The site on this target, a VapC45 PIN like domain-containing protein, posed a mixed chemical problem. Valine, leucine and phenylalanine side chains lay among acids and arginines, next to a proline-rich loop, so a binder had to meet oily and charged groups on the same surface.

Target sequence: MSLEPQPDPVFFLDRTVATPRVQAALREQQTAFVSHADLFRPETPDTEWLPAVAARGLCVLTQERRIRYNPLEQQALLASGAGTFIIVAKGLTSAELAACVVRALPRLHRFASRTPRPFLAKVYVDGSVQLLSSPS

Starting binder, a 65-residue minibinder with two helices: QKHLTRKERIKLRKVKGIEQIIKIIEEYIDGIKNGPQSERPKEDIKDLEARLAKAKEFLEAVKAQ

Folding the sequences together gives this model.
């Protein structure tokens, strides 16, 4: 029985979602985040930063939609230990991406609190969240 | 602080998340300055210090609400 609330999940924004508008929108929502650029050089490969992010309990937010069709990449993400949210909407402007992320925030928080890591989940344009993959 | 209102609990959850960010950044700075070889060169400390200052500013803004 816990007398203190658990902290909100802290998001790690990869380079595909870390636009100035997304970051400003998350600040307006008082949502804790760090970006790839905050912690890593641009050339740092996924094989290095993913385990570091996973070890710190950060939830990855990405727009790399082709992950849905690449089993090797999915397994690498799961093996890292991370929880990863993939925004699957196509053709969003930066403003539309920011709106989508804000719309999704309550569901991202709920999903991350209920789902043991590692996981892969999809985020749709309406802000809904659906599990894509987890270890069995 | 054994008893918190709902609004106080929501605020505390947000505060604790931002404090986690600050700790992460502080650990990275310490690792560059005083640890074994880091992924980032020492010249990146200035960028991390700027990010840390912004995170601390954000923390105080959330606490003030």
């Amino acid at each position: 029985m816990s007398l203190e609330p658990q902290p909100d999940p802290v998001f790690f924004l990869d380079r595909t979602v870390a636009t100035p508008r997304v970051q400003a929108a998350l600040r307006e929502q008082q949502t804790a985040f760090v970006s790839h650029a905050d912690l890593f050089r641009p050339e740092t490969p996924d094989t290095e930063w993913l385990p570091a992010v996973a070890a710190r309990g950060l939830c990855v937010l990405t727009q790399e939609r082709r992950i849905r069709y690449n089993p090797l990449e999915q397994q690498a993400l799961l093996a890292s230990g991370a929880g990863t949210f993939i925004i699957v909407a196509k053709g969003l402007t930066s403003a539309e991406l920011a709106a989508c992320v804000v719309r999704a925030l309550p569901r991202l928080h709920r999903f991350a609190s209920r789902t043991p890591r590692p996981f892969l989940a999809k985020v749709y344009v309406d802000g809904s969240v659906q599990l894509l993959s987890s270890p069995s | 602080q054994k008893h918190l209102t709902r609004k106080e609990r929501i605020k505390l959850r947000k505060v604790k998340g931002i404090e986690q960010i600050i700790k992460i950044i502080e650990e990275y700075i310490d690792g560059i300055k005083n640890g074994p070889q880091s992924e980032r060169p020492k010249e990146d400390i200035k960028d991390l210090e700027a990010r840390l200052a912004k995170a601390k500013e954000f923390l105080e803004a959330v606490k003030a609400q």

Every structure and binding outcome described here came from a prediction model, and none was measured. Each step was made on the best variant so far, the working design, and compared with it.

Step 1 was R51Y, and its predicted effect on binding was detrimental. On the binder's second helix, Arg51 had rested against target Asp38 and formed a salt bridge with it. The tyrosine variant could not be placed reliably on the target. Lost charge pairing or a poor fit of the rigid ring may have been responsible.

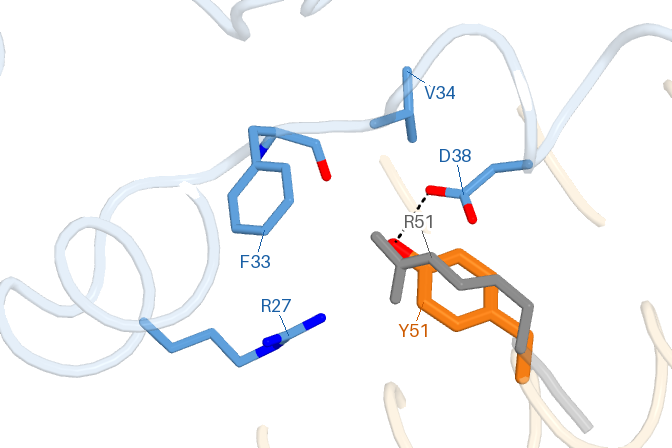
R51Y near target Arg27, Phe33, Val34 and Asp38, with the old side chain gray, the new one orange and the target's residues blue. Dashes in these pictures mark polar contacts in a single prediction; only those that persist from model to model count as bonds in the text.

In step 2, the modelled outcome of P41Y was a loss of binding. Binder Pro41, early in the second helix, had lain against target Arg41. With tyrosine there, the model settled on no clear complex, perhaps because a large ring was hard to accommodate beside that arginine.

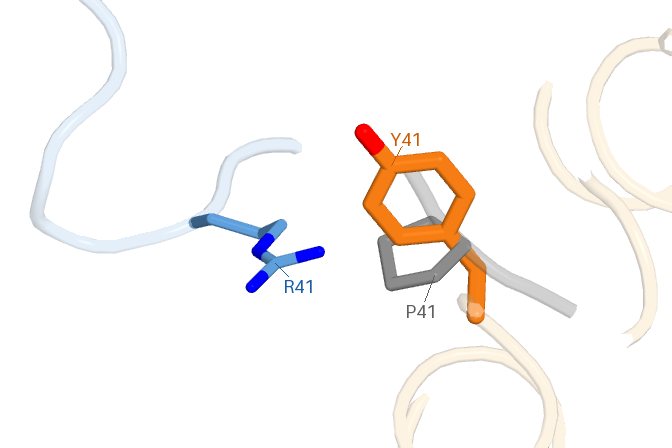
P41Y beside target Arg41.

Computationally, the binder carrying F58Y in step 3 bound unfavorably compared with the working design. Binder Phe58, late in the second helix, had leaned on target Arg27 and Gln30. Tyrosine added only a hydroxyl, which may have lacked room or a hydrogen-bond partner, but the variant's placement was too uncertain to tell.

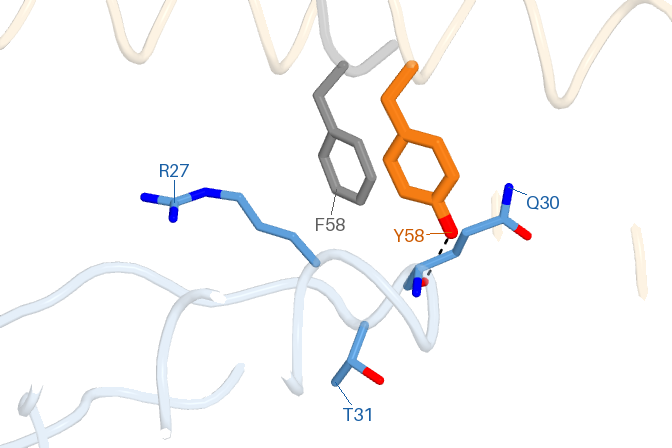
F58Y with target Arg27, Gln30 and Thr31.

As for E39F in step 4, the binder was predicted to hold the target more loosely. Glu39, on the binder's second helix, had made no lasting contact with the target, and the variant had no dependable bound structure. The contacts did not explain this result.

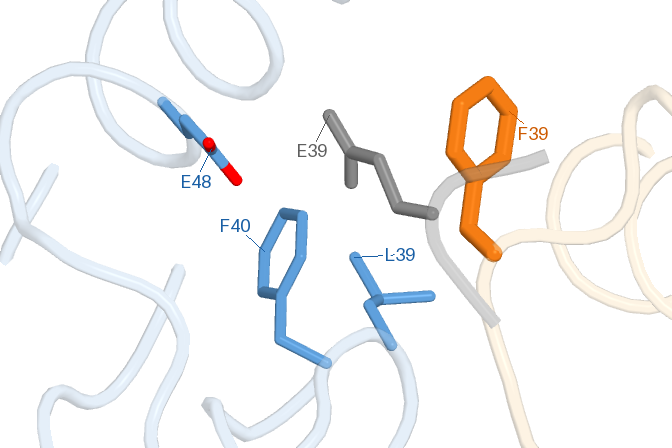
E39F with target Leu39, Phe40 and Glu48.

In the modelled complex of step 5, the R13N variant bound less favorably than the working design. From the binder's first helix, Arg13 had lain along target Pro5, Gln6 and Asp8, with a hydrogen bond to the Gln6 backbone and a salt bridge to Asp8. The variant found no convincing position. Asparagine, short and neutral, probably could not span this loop or pair with its acid in the same way.

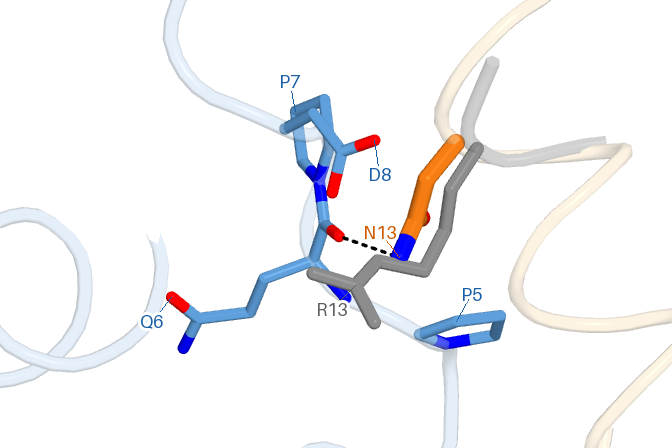
R13N beside target Pro5, Gln6, Pro7 and Asp8.

From what the model said in step 6, Y28F likely enhanced binding by a large margin. Tyr28, on the binder's first helix, had touched target Leu39 and Arg56. Phenylalanine kept both and also reached target Phe40, while binder Lys16 gained a salt bridge to target Glu4. Burying a hydroxyl without a partner costs energy, so removing it plausibly let the ring settle into this hydrophobic patch. Y28F was carried forward as the working design.

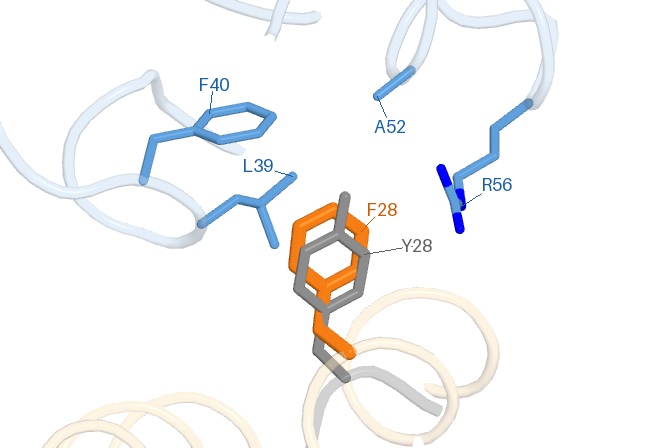
Y28F among target Leu39, Phe40, Ala52 and Arg56.

The computed effect of L48A in step 7 was strongly detrimental. Leu48, on the binder's second helix, had met target Leu39, whereas alanine made no sustained contact. Binder Phe28 also lost target Phe40 and Arg56, and binder Lys16 lost target Pro7. A long side chain at position 48 therefore seemed to support the surrounding interface as well as its own contact.

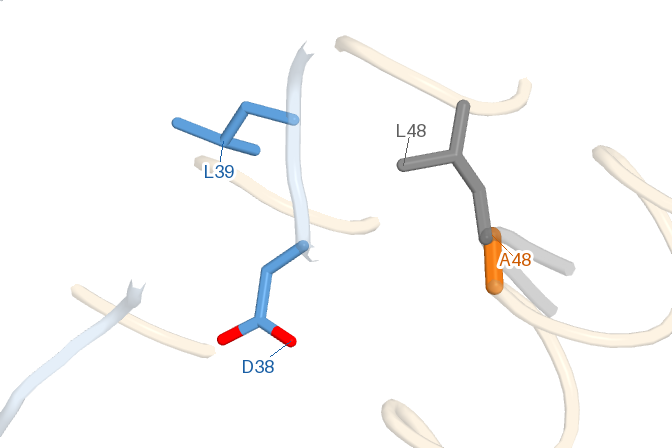
L48A opposite target Asp38 and Leu39.

Step 8 combined G17I/R40M/R51M, and the predicted outcome was a large loss of binding. In the binder's first helix, Gly17 had only grazed target Pro7, Val10 and Ala32, while isoleucine pressed on target Gln30 and Ala32. In the second helix, Met40 touched target Phe40 in place of the arginine's hydrogen bond to the target Leu39 backbone, and Met51 stayed against target Asp38 without a salt bridge.

The binder shifted, its Leu12 and Arg13 leaving target Pro5 and its Arg13 trading target Gln6 for Gln30. Added bulk at position 17 may have pushed the helix away from the loop, though the three changes could not be separated.

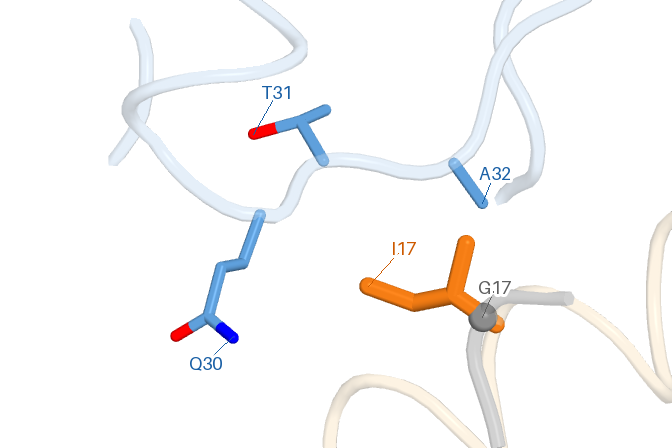
G17I near target Gln30, Thr31 and Ala32, with the old binder laid onto the new pose.

Computationally, the binder carrying K2I/Q20F/F28K in step 9 bound far less favorably than the working design. Binder Lys2, in a loop, had merely brushed target Leu3, and Gln20, in the binder's first helix, had rested on target Val10. No trustworthy complex emerged. Replacing binder Phe28 with a positive charge beside target Leu39, Phe40 and Arg56 was a plausible cause, but that change was not tested alone.

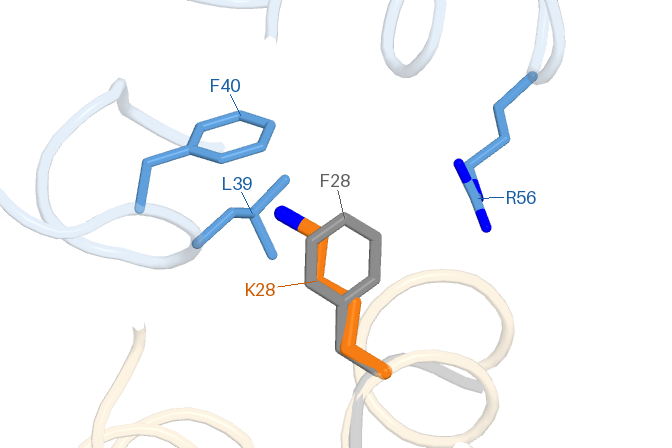
F28K near target Leu39, Phe40 and Arg56, with the variant laid onto the earlier design's pose.

With P41N in step 10, the binder was expected to hold the target more tightly. Where proline had simply touched target Arg41, asparagine formed a hydrogen bond with it. Neighboring binder Arg40 gave up its bond to the target Leu39 backbone, moved against target Arg41 and formed a salt bridge with target Glu43. A small polar amide apparently suited this charged loop better than proline or tyrosine. P41N joined Y28F in the working design.

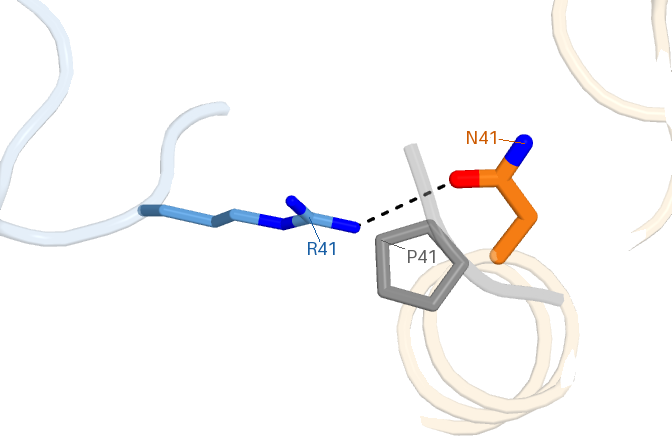
P41N beside target Arg41.

In the modelled complex of step 11, the I21A/I25M/L48K variant bound more favorably than the working design. On the binder's first helix, Ile21 had covered target Val10, Ala32, Phe33 and Val34, a surface that alanine only skimmed. One turn along, Ile25 had scarcely reached target Leu39, while methionine lay against target Val34 and Asp38.

Binder Leu48 had by then been in only light contact with target Asp38 and Leu39. Lysine ran along both and along target Phe40, and it hydrogen-bonded to the target backbone at Ala37 and Phe40. Its hydrocarbon stem and amine tip seemed well matched to an oily patch edged by carbonyls. Binder Arg13 also gained a backbone-to-backbone hydrogen bond with target Asp8, although binder Gln20 and Arg51 each lost a bond to the target backbone. The gain belonged to the three changes together, and all were carried forward.

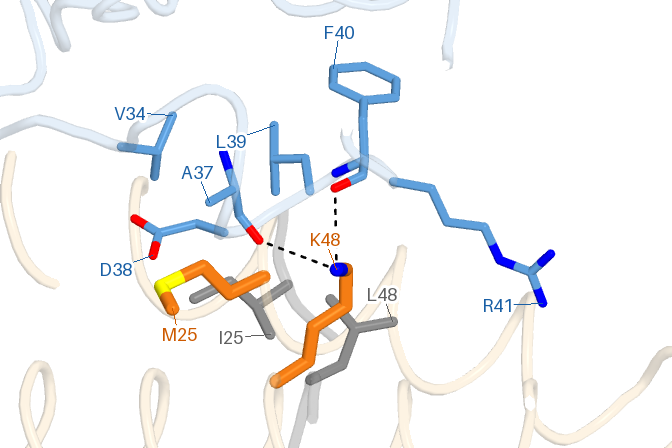
L48K and I25M with target Val34, Ala37, Asp38, Leu39, Phe40 and Arg41.

According to the model, F58H in step 12 likely had no real effect on binding. Binder Phe58 had contacted target Arg27, Gln30 and Thr31. Histidine kept the first two and added a hydrogen bond to the Arg27 backbone, which may have offset the lost contact. The working design kept phenylalanine.

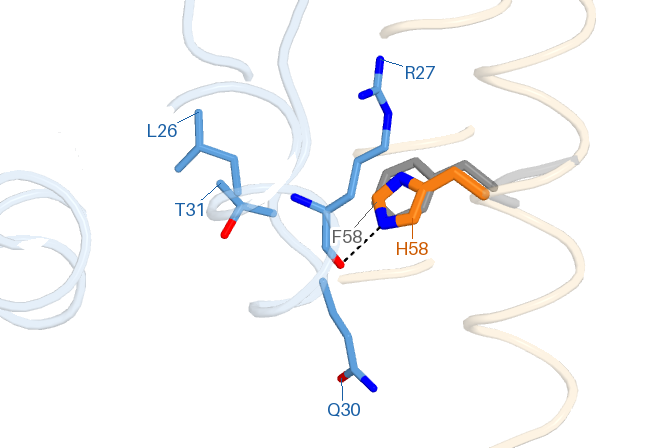
F58H with target Leu26, Arg27, Gln30 and Thr31.

The predicted effect of F58L in step 13 was neutral. Leucine also held target Arg27 and Gln30 while giving up Thr31, so neither an aromatic ring nor that third contact appeared necessary in this design. The change was not kept.

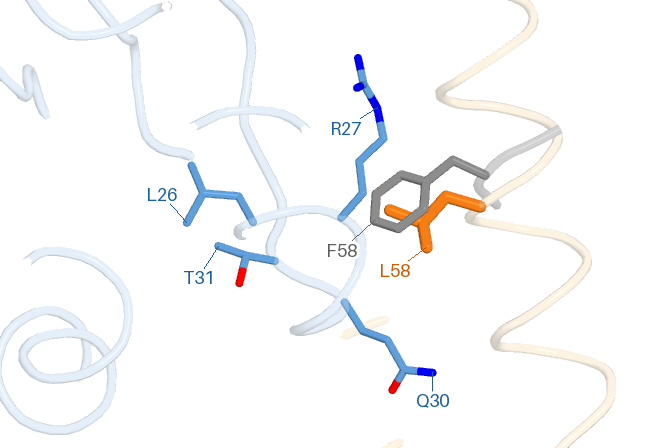
F58L with target Leu26, Arg27, Gln30 and Thr31.

In step 14, the computed outcome of I24D/E27W/R51L was no real change in binding. On the binder's first helix, Ile24 had touched target Leu39, Arg56 and Leu58, and Glu27 had formed a salt bridge with that arginine. In the variant, Asp24 took over the bridge and Trp27 lay against the arginine. Binder Leu51 hardly reached target Ala37 and Asp38, and the salt bridge there was gone. That bridge was thus dispensable in this combination, possibly because the other changes compensated. The working design stayed as it was.

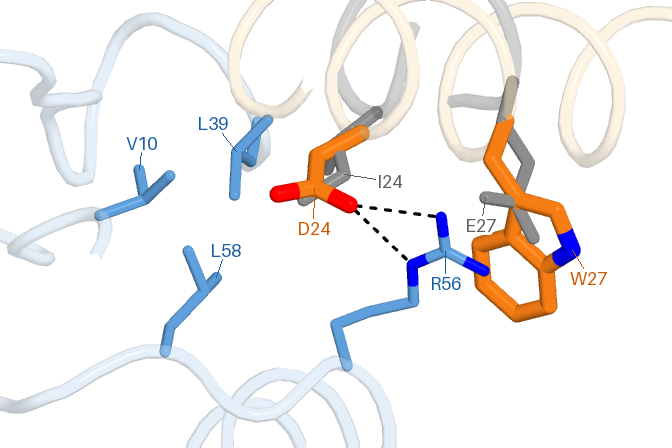
I24D and E27W with target Val10, Leu39, Arg56 and Leu58.

Computationally, the binder carrying Q20R/E27D/F58H in step 15 bound comparably to the working design. Binder Arg20 kept the contact with target Val10 and added a hydrogen bond to the target Arg56 backbone. Binder Asp27, one carbon shorter than glutamate, lost the salt bridge to that arginine, and His58 behaved as in step 12. Gains and losses may have cancelled, and none of the changes was kept.

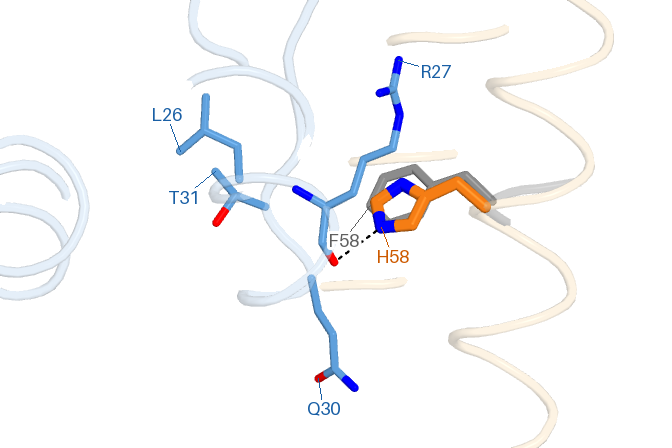
F58H near target Leu26, Arg27, Gln30 and Thr31.

With A21D/F28E/R51A in step 16, the binder was predicted to hold the target far more loosely, and no reliable bound arrangement emerged. Judging from the earlier structure, binder Asp21 would have faced target Val10, Phe33 and Val34, and binder Glu28 would have replaced the ring on target Leu39 and Phe40. Binder Ala51 could not pair with target Asp38. Burying two acids against oily surfaces was probably costly, though each change's share remained unknown.

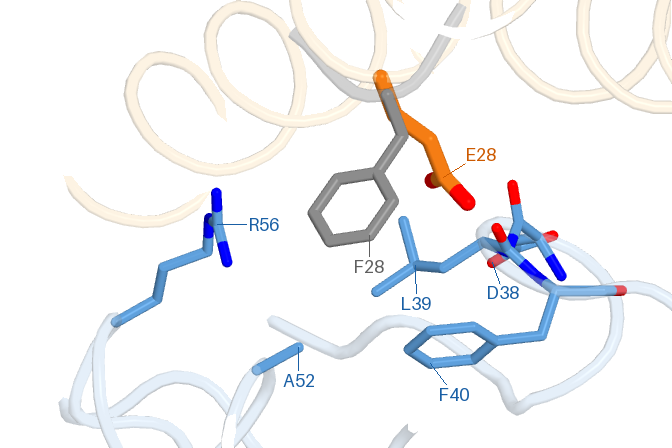
F28E near target Asp38, Leu39, Phe40, Ala52 and Arg56, with the variant laid onto the earlier design's pose.

The best design overall was that of step 11, carrying I21A/I25M/Y28F/P41N/L48K. Its predicted binding was far better than that of the start, and its interface was modelled with confidence.

Final sequence: QKHLTRKERIKLRKVKGIEQAIKIMEEFIDGIKNGPQSERNKEDIKDKEARLAKAKEFLEAVKAQ

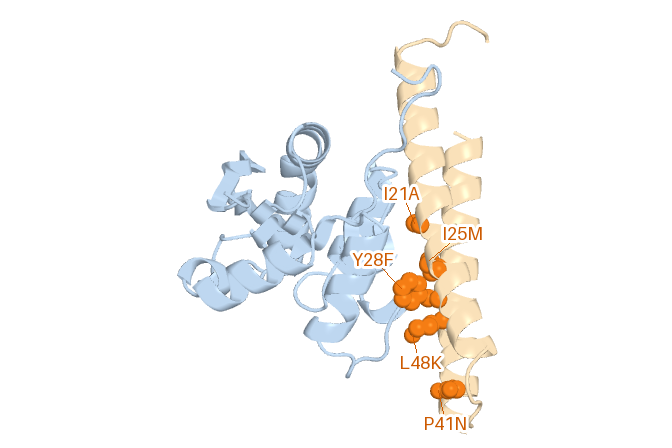
The whole final complex, with the target pale blue, the binder pale orange and the side chains that differ from the start as orange spheres.

The predictions favored a binder that covered target Leu39 and Phe40 with hydrocarbon and met the surrounding charges with polar partners. The clearest preferences were phenylalanine over tyrosine at binder position 28, a small hydrogen-bonding asparagine at 41 facing target Arg41, and a long, positive arginine at 13 along the target loop from Pro5 to Asp8. Binder position 48 did better with a long side chain, and lysine was favored there together with alanine at 21 and methionine at 25.

Other binder positions allowed more freedom. Position 58 accepted phenylalanine, histidine or leucine, and the salt bridges from Glu27 to target Arg56 and from Arg51 to target Asp38 could each be given up alongside other changes. The predictions disfavored tyrosine at 41, 51 or 58, phenylalanine at 39, asparagine at 13 and alanine at 48. On the less direct evidence of combined changes, they also argued against bulk at 17 and against charge at 21 or 28, where the binder faced the target's hydrophobic surface.